Client: What are we starting with?

Consultant: The target is an H-NS histone family protein from Spiribacter, possibly a single domain of it: MDLSNYTIEQLDQIKKDIDKEIVNRKKENAKRAQQELKKVAESYGFNLADLVGGAPVRARKKAAAQFQNPNDASQTWSGRGRKPAWVKAWESAGRSIEDLRIA

The starting design is a 73-residue minibinder: SRKKRLKALKKILKMAEKIFEEMEKDLKEEKKKPDVDDEDLEEMEEILDDQDNYIDALEDAIEEAEEEIESSS

A model of the two together, with the target as the first chain:
């Protein structure tokens, strides 16, 4: 690409186009990585949806919240999986997550 | 077999957690850019939320699979 043939305005637009393509590729990479999980399940002889979906696990886990954000009661966490951002912020303030536990 | 199913679930969980960490990193990097489209950020957040829910389901499936193996021994 010969950049010397572009105006400053055109160069700025090219930078924006590049940033947009990078975002698109990051989204595509995430989706492709998720599809690879299906291939791994198949390598063990399982259909991924059947491997996980045979239990009423998702509804039960969401109903079993163990922690609640004191600043927003709609934000709860089961204590399993990844810590939500509000839990990480609580710990960064030097506080124990046990203070967030629902009685 | 139940043990084979449990082994597969644990492998998939570790991969899914790594994917989630990479998606979080990418979202954080994109949020720093001044010209990023809000619709793109929203889509990245939706993908991340879907992955989070999927990991939760995997963890629950693993817990149930471990219980089934213990109760059958």

All structures and binding effects here come from computation, not measurement. The binder has two helices. The first lays nonpolar side chains against target Leu37, Val40, Tyr44 and Phe46, while acidic residues near the connecting loop face target Lys20, Lys26 and Lys27. The second runs back toward target Val52.

Client: Binder Glu30 touches target Val23 and forms a salt bridge with Lys26. Is the Glu30Arg variant predicted to bind better?

Consultant: No, worse. Arginine still touches Val23 but loses the bridge. A positive side chain probably suits this lysine-rich stretch poorly, even though binder Asp26 now pairs with target Lys26.

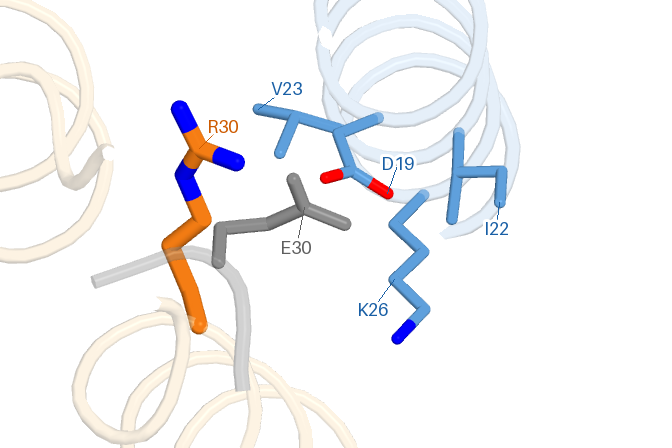
Glu30Arg near target Val23 and Lys26, with the old side chain gray, the new one orange and target residues blue. Dashes in these pictures mark polar contacts in a single prediction; the text follows the consensus of the predictions, so the two can differ.

Client: Binder Asp52 grazes target Arg82. Judge Asp52Glu: does binding drop?

Consultant: No, predicted binding holds steady. Glutamate finds no lasting partner, and there is little contact to lose.

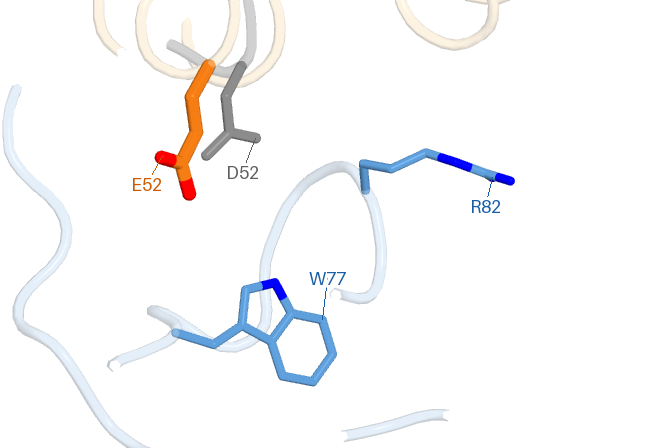
Asp52Glu with target Trp77 and Arg82.

Client: Binder Asp49 has no stable contact with the target. How does Asp49Asn alter the interaction?

Consultant: The modelled interaction is essentially unaltered. Asparagine also stays clear of the target, so this charge seems dispensable.

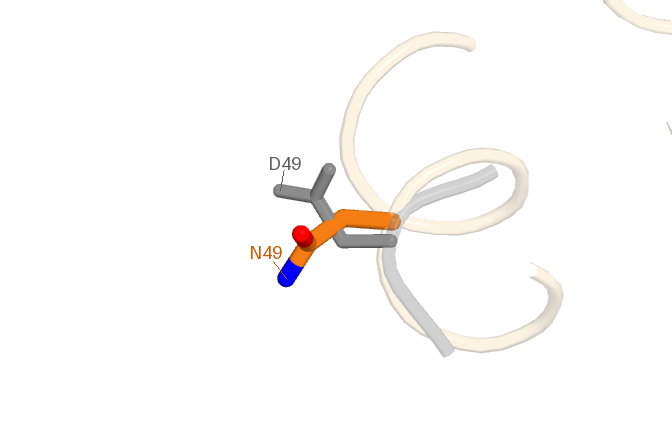
Asp49Asn, with no target residue close enough to draw.

Client: Binder Met23 rests against target Ala30. Would binding be better or worse after Met23Ile?

Consultant: Better, in the prediction, making this the best design so far. Isoleucine keeps the Ala30 contact, and its stiffer, branched side chain may seat the helix differently. Farther along, binder Leu9 gains target Phe46, Ile12 gains Tyr44, and Lys11 hydrogen-bonds to Tyr44, while binder Lys4 releases both rings. Whether those shifts cause the gain is uncertain.

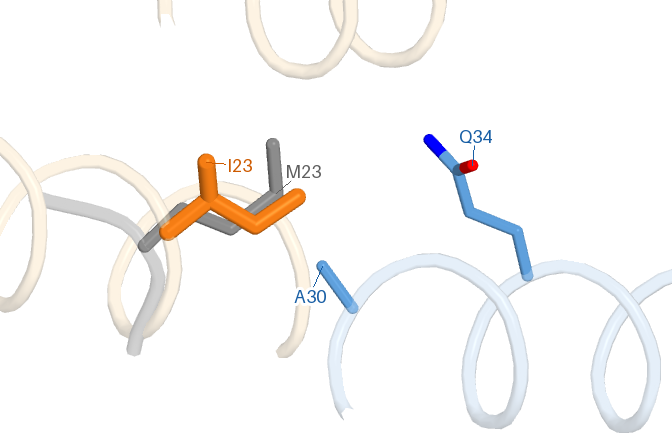
Met23Ile with target Ala30 and Gln34.

Client: With Ile23 in place, binder Asp49 is still away from the target. Would you keep Asp49Asn or drop it?

Consultant: Either way; predicted binding doesn't shift. Asparagine again finds no partner, and the best design so far retains aspartate.

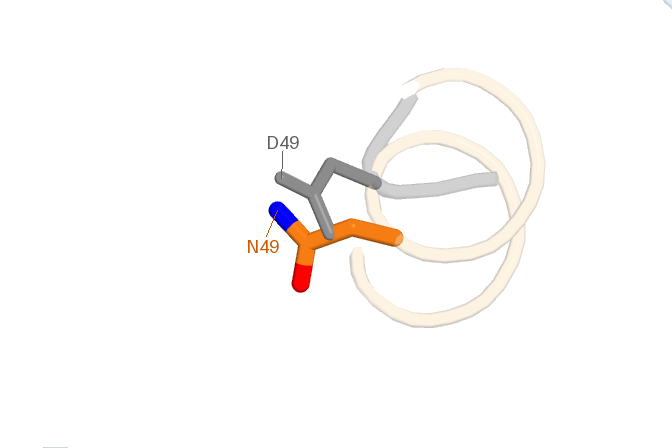
Asp49Asn in the Ile23 design, with no target residue near enough to show.

Client: Binder Asp26 lies against target Lys26. Hypothetically, would Asp26Ser make binding worse or better?

Consultant: Neither, by the prediction. Serine still touches that lysine, suggesting the contact doesn't need a negative charge.

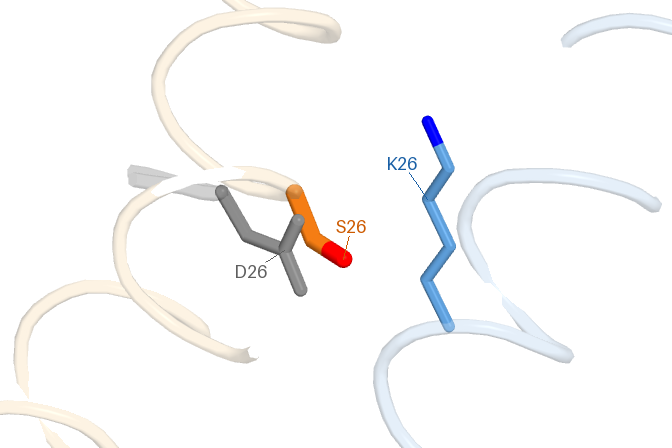
Asp26Ser beside target Lys26.

Client: At that same contact, is Asp26Glu predicted to bind better?

Consultant: No, comparably. Glutamate touches target Lys26 too, but its extra reach yields no new salt bridge.

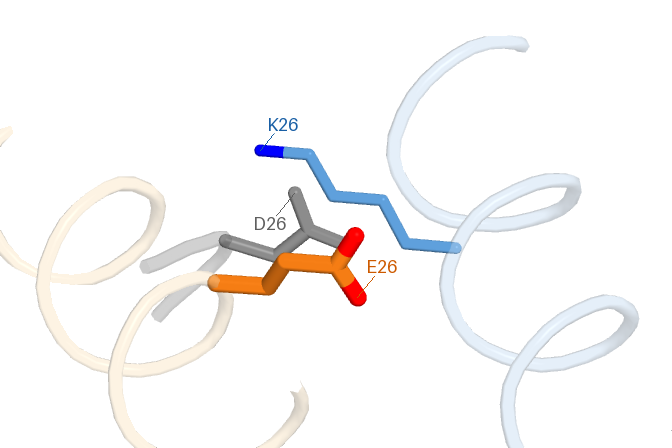
Asp26Glu beside target Lys26.

Client: Binder Ala16 sits against target Leu37. Does binding drop with Ala16Met?

Consultant: Yes, it is predicted to drop. Methionine reaches target Leu48 as well as Leu37, but binder Ile12 loses target Tyr44 and Phe46. The extra bulk may wedge the neighboring surfaces apart.

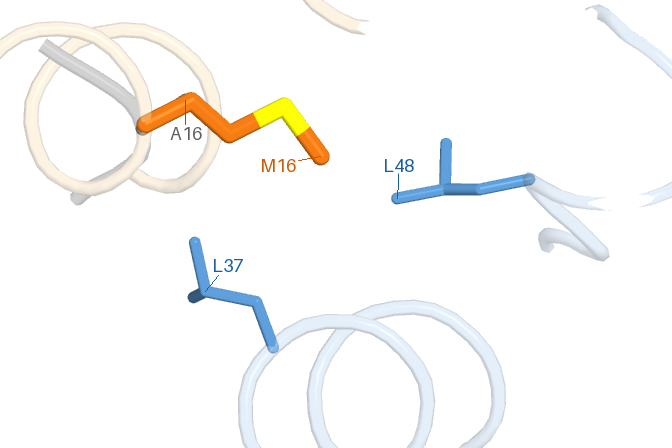
Ala16Met with target Leu37 and Leu48.

Client: Binder Ile19 contacts target Ala33 and Leu37. What does Ile19Tyr do to the interaction?

Consultant: It diminishes the modelled interaction. Tyrosine keeps both contacts and adds target Glu36, while the contacts that arrived with Ile23 revert. A large ring with a polar tip probably fits this nonpolar spot less well.

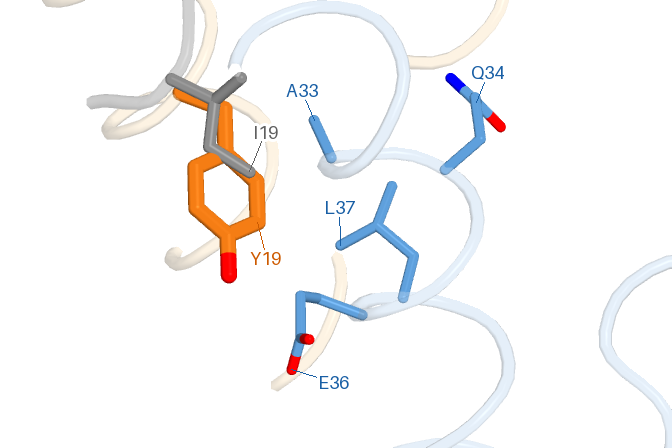
Ile19Tyr with target Ala33, Glu36 and Leu37.

Client: Binder Tyr54 hydrogen-bonds to target Lys38 and leans on it and Val52. Better or worse after Tyr54Glu?

Consultant: Neither; binding is expected to be similar. Glutamate only brushes target Leu48 and Val52, so the ring appears less important than its contacts suggest. The contacts gained with Ile23 disappear here too, so their loss alone needn't be costly.

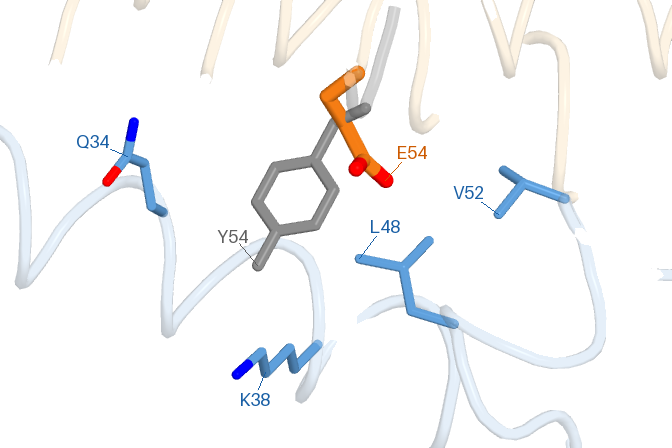
Tyr54Glu with target Lys38, Leu48 and Val52.

Client: Binder Asp40 forms salt bridges with target Lys20 and Lys27 and touches Val23. Keep Asp40Ser or drop it?

Consultant: Drop it; predicted binding suffers. Serine makes only faint contact with Val23 and Lys27, and the first helix's contacts shift again. Losing a negative charge set between the lysines is the likely cost.

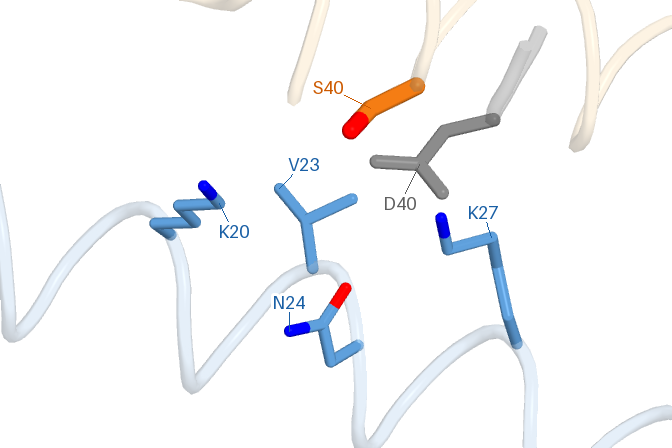
Asp40Ser with target Lys20, Val23 and Lys27.

Client: Binder Ser73, the last residue, makes no lasting target contact. Would Ser73Gln make binding worse or better?

Consultant: Neither, as modelled. Glutamine stays off the target too. Binder Asp52 gains a hydrogen bond to the backbone of target Arg82, with no evident benefit.

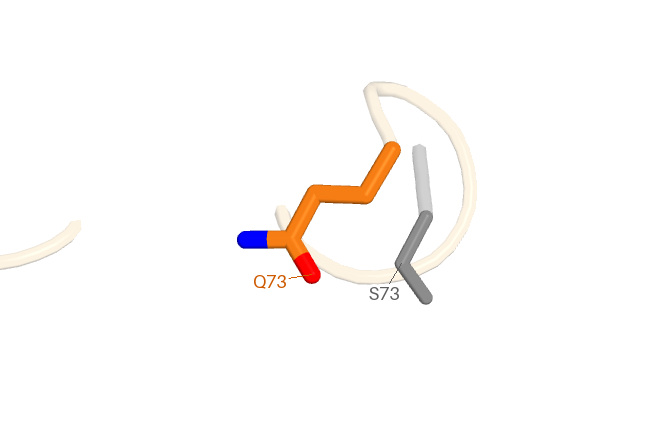
Ser73Gln, with no target residue within drawing range.

Client: Binder Asp26 touches target Lys26, and binder Asp56 skims target Arg80. Is Asp26Gln with Asp56Tyr predicted to bind better?

Consultant: No, about the same. Glutamine keeps the lysine contact, and tyrosine lies against target Arg60 and Arg80. Their separate effects are unknown, though a neutral Gln26 would fit that position's tolerance.

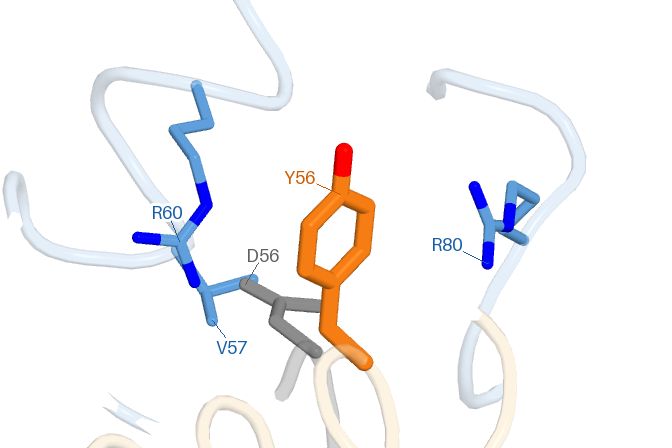
Asp56Tyr with target Val57, Arg60 and Arg80.

Client: Binder Phe20 rests against target Arg82. Does binding drop with Phe20Ser?

Consultant: Yes, predicted binding drops. Serine hardly reaches Arg82, and binder Ile12 loses target Tyr44 and Phe46. New contacts, including a salt bridge from binder Glu24 to target Lys88, don't compensate. The ring may offer arginine a flat face, or help support the binder's own helices.

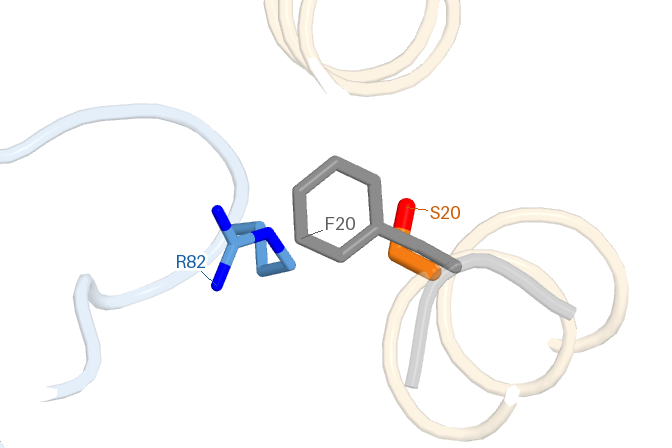
Phe20Ser near target Arg82.

Client: Binder Lys33, in the loop, sits near the like charge of target Lys26. How does Lys33His alter the interaction?

Consultant: It leaves the computed interaction much as it is. Histidine removes that pairing of positive charges and only lightly touches target Asp19, so the repulsion is probably minor.

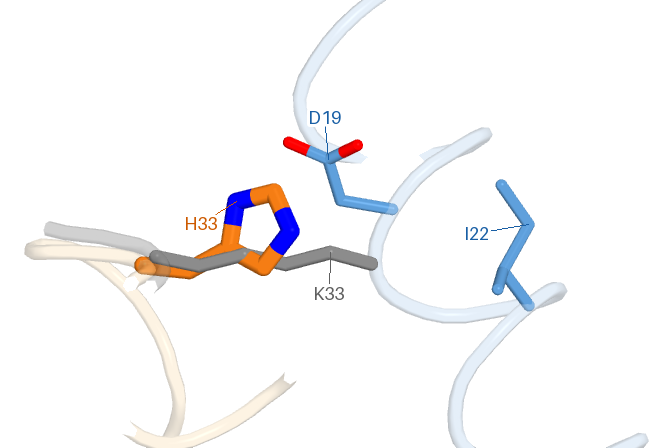
Lys33His with target Asp19 and Ile22.

Client: Binder Asn53 just brushes target Val52. Better or worse after Asn53Phe?

Consultant: Neither; the prediction is similar. The ring meets target Val52, Val57 and Arg60, and binder Asp50 also reaches Val57. More contact at this edge apparently adds little.

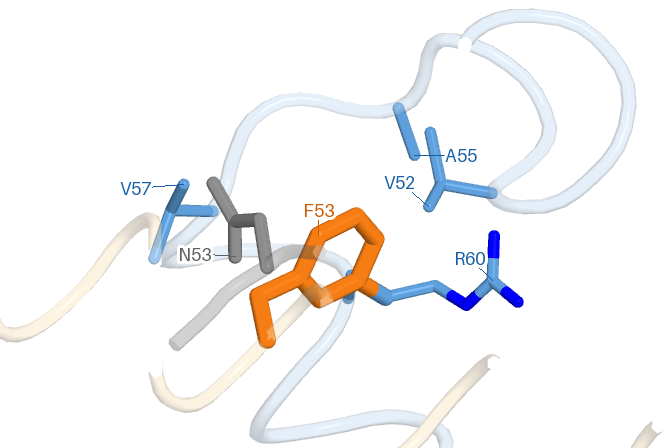
Asn53Phe with target Val52, Val57 and Arg60.

Client: Binder Asp56 grazes target Arg80, and binder Asp60 now forms a salt bridge with target Arg60. Keep or drop Asp56Phe with Asp60Asn?

Consultant: Keep it; predicted binding improves, and this becomes the best design so far. Phe56 lightly touches target Ala55, Pro56 and Ala59, while Asn60 gives up the bridge and settles against Pro56. Uncharged side chains may suit that nonpolar patch, but these modest contacts don't fully explain the gain, and neither substitution can be credited alone.

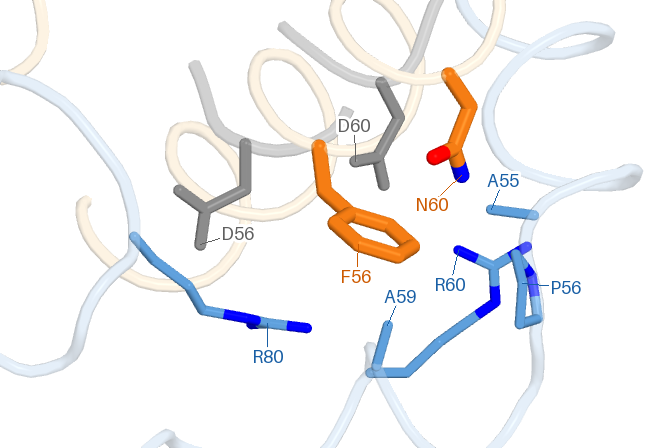
Asp56Phe and Asp60Asn with target Ala55, Pro56, Ala59, Arg60 and Arg80.

Client: In this new design, binder Asp52 has no regular target partner. Would Asp52Glu make binding worse or better?

Consultant: Neither, according to the prediction. Glutamate forms a salt bridge with target Arg80, and binder Phe56 reaches target Ala63. The bridge may be too exposed to water to add much.

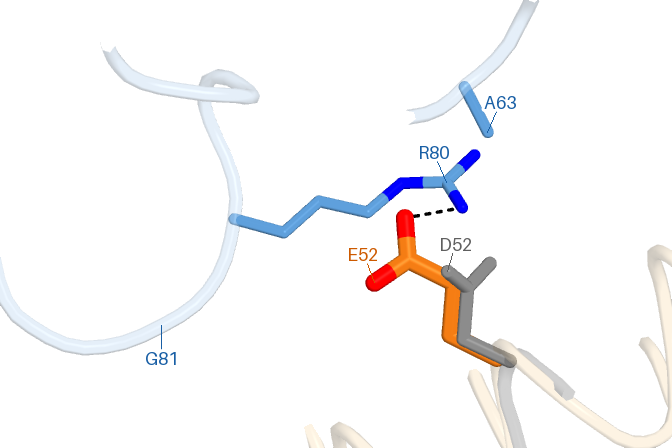
Asp52Glu with target Ala63, Arg80 and Gly81.

Client: Binder Ala8 touches target Tyr44, and binder Ile19 touches target Ala33 and Leu37. Is Ala8Val with Ile19Arg predicted to bind better?

Consultant: No, far worse. Valine adds target Phe46, but arginine loses Leu37. Binder Ile12 also loses Tyr44, and binder Gln51 loses its hydrogen bond to target Gln34. A charge on the nonpolar face is a plausible cause, consistent with tyrosine's poorer showing there, but valine may share the blame.

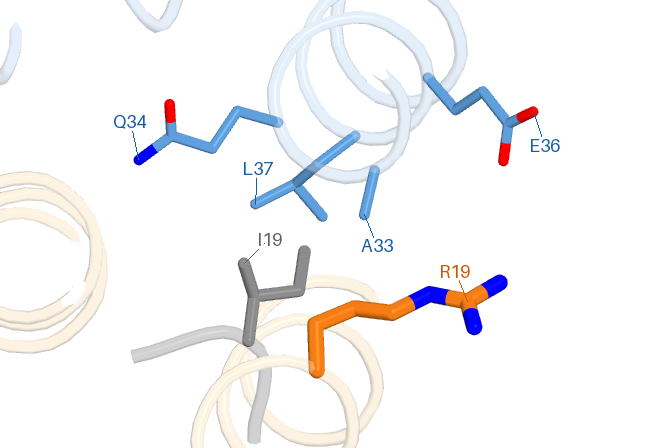
Ile19Arg with target Ala33, Gln34, Glu36 and Leu37.

Client: Which design comes out best overall?

Consultant: The one carrying Met23Ile, Asp56Phe and Asp60Asn. It is predicted to bind better than the start, with a confidently modelled interface: SRKKRLKALKKILKMAEKIFEEIEKDLKEEKKKPDVDDEDLEEMEEILDDQDNYIFALENAIEEAEEEIESSS

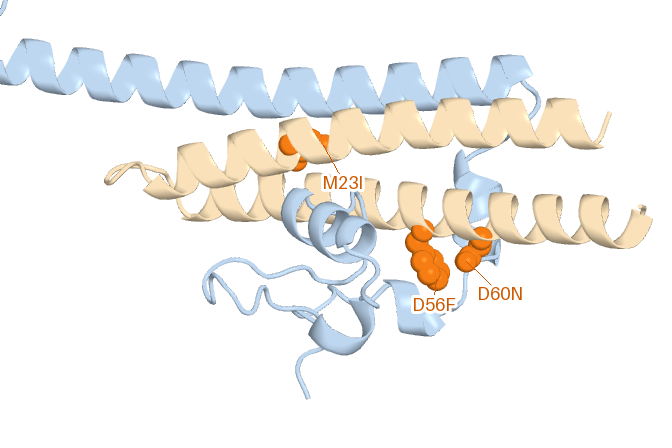
The final complex, with the target pale blue, the binder pale orange and side chains that differ from the start as orange spheres.

Client: What does this target want from a binder?

Consultant: The predictions favor a closely fitted nonpolar face along target Ala30, Ala33, Leu37, Tyr44 and Phe46. On the binder, that means a small residue at 16 and isoleucine at 19 and 23, with Phe20 retained. Ile12 is central to that face, though never substituted. The target's Lys20, Lys26 and Lys27 favor acidic partners at binder positions 30 and 40. Near target Pro56, the combination of Phe56 and Asn60 is favored over the original aspartates.

Binder positions 26, 33, 49, 52, 53, 54 and 73 tolerate the substitutions tried, and extra contacts at the edges often bring no predicted gain. Avoid removing or reversing the charges at 30 and 40, crowding position 16, shrinking Phe20, or putting a large polar or charged side chain at 19.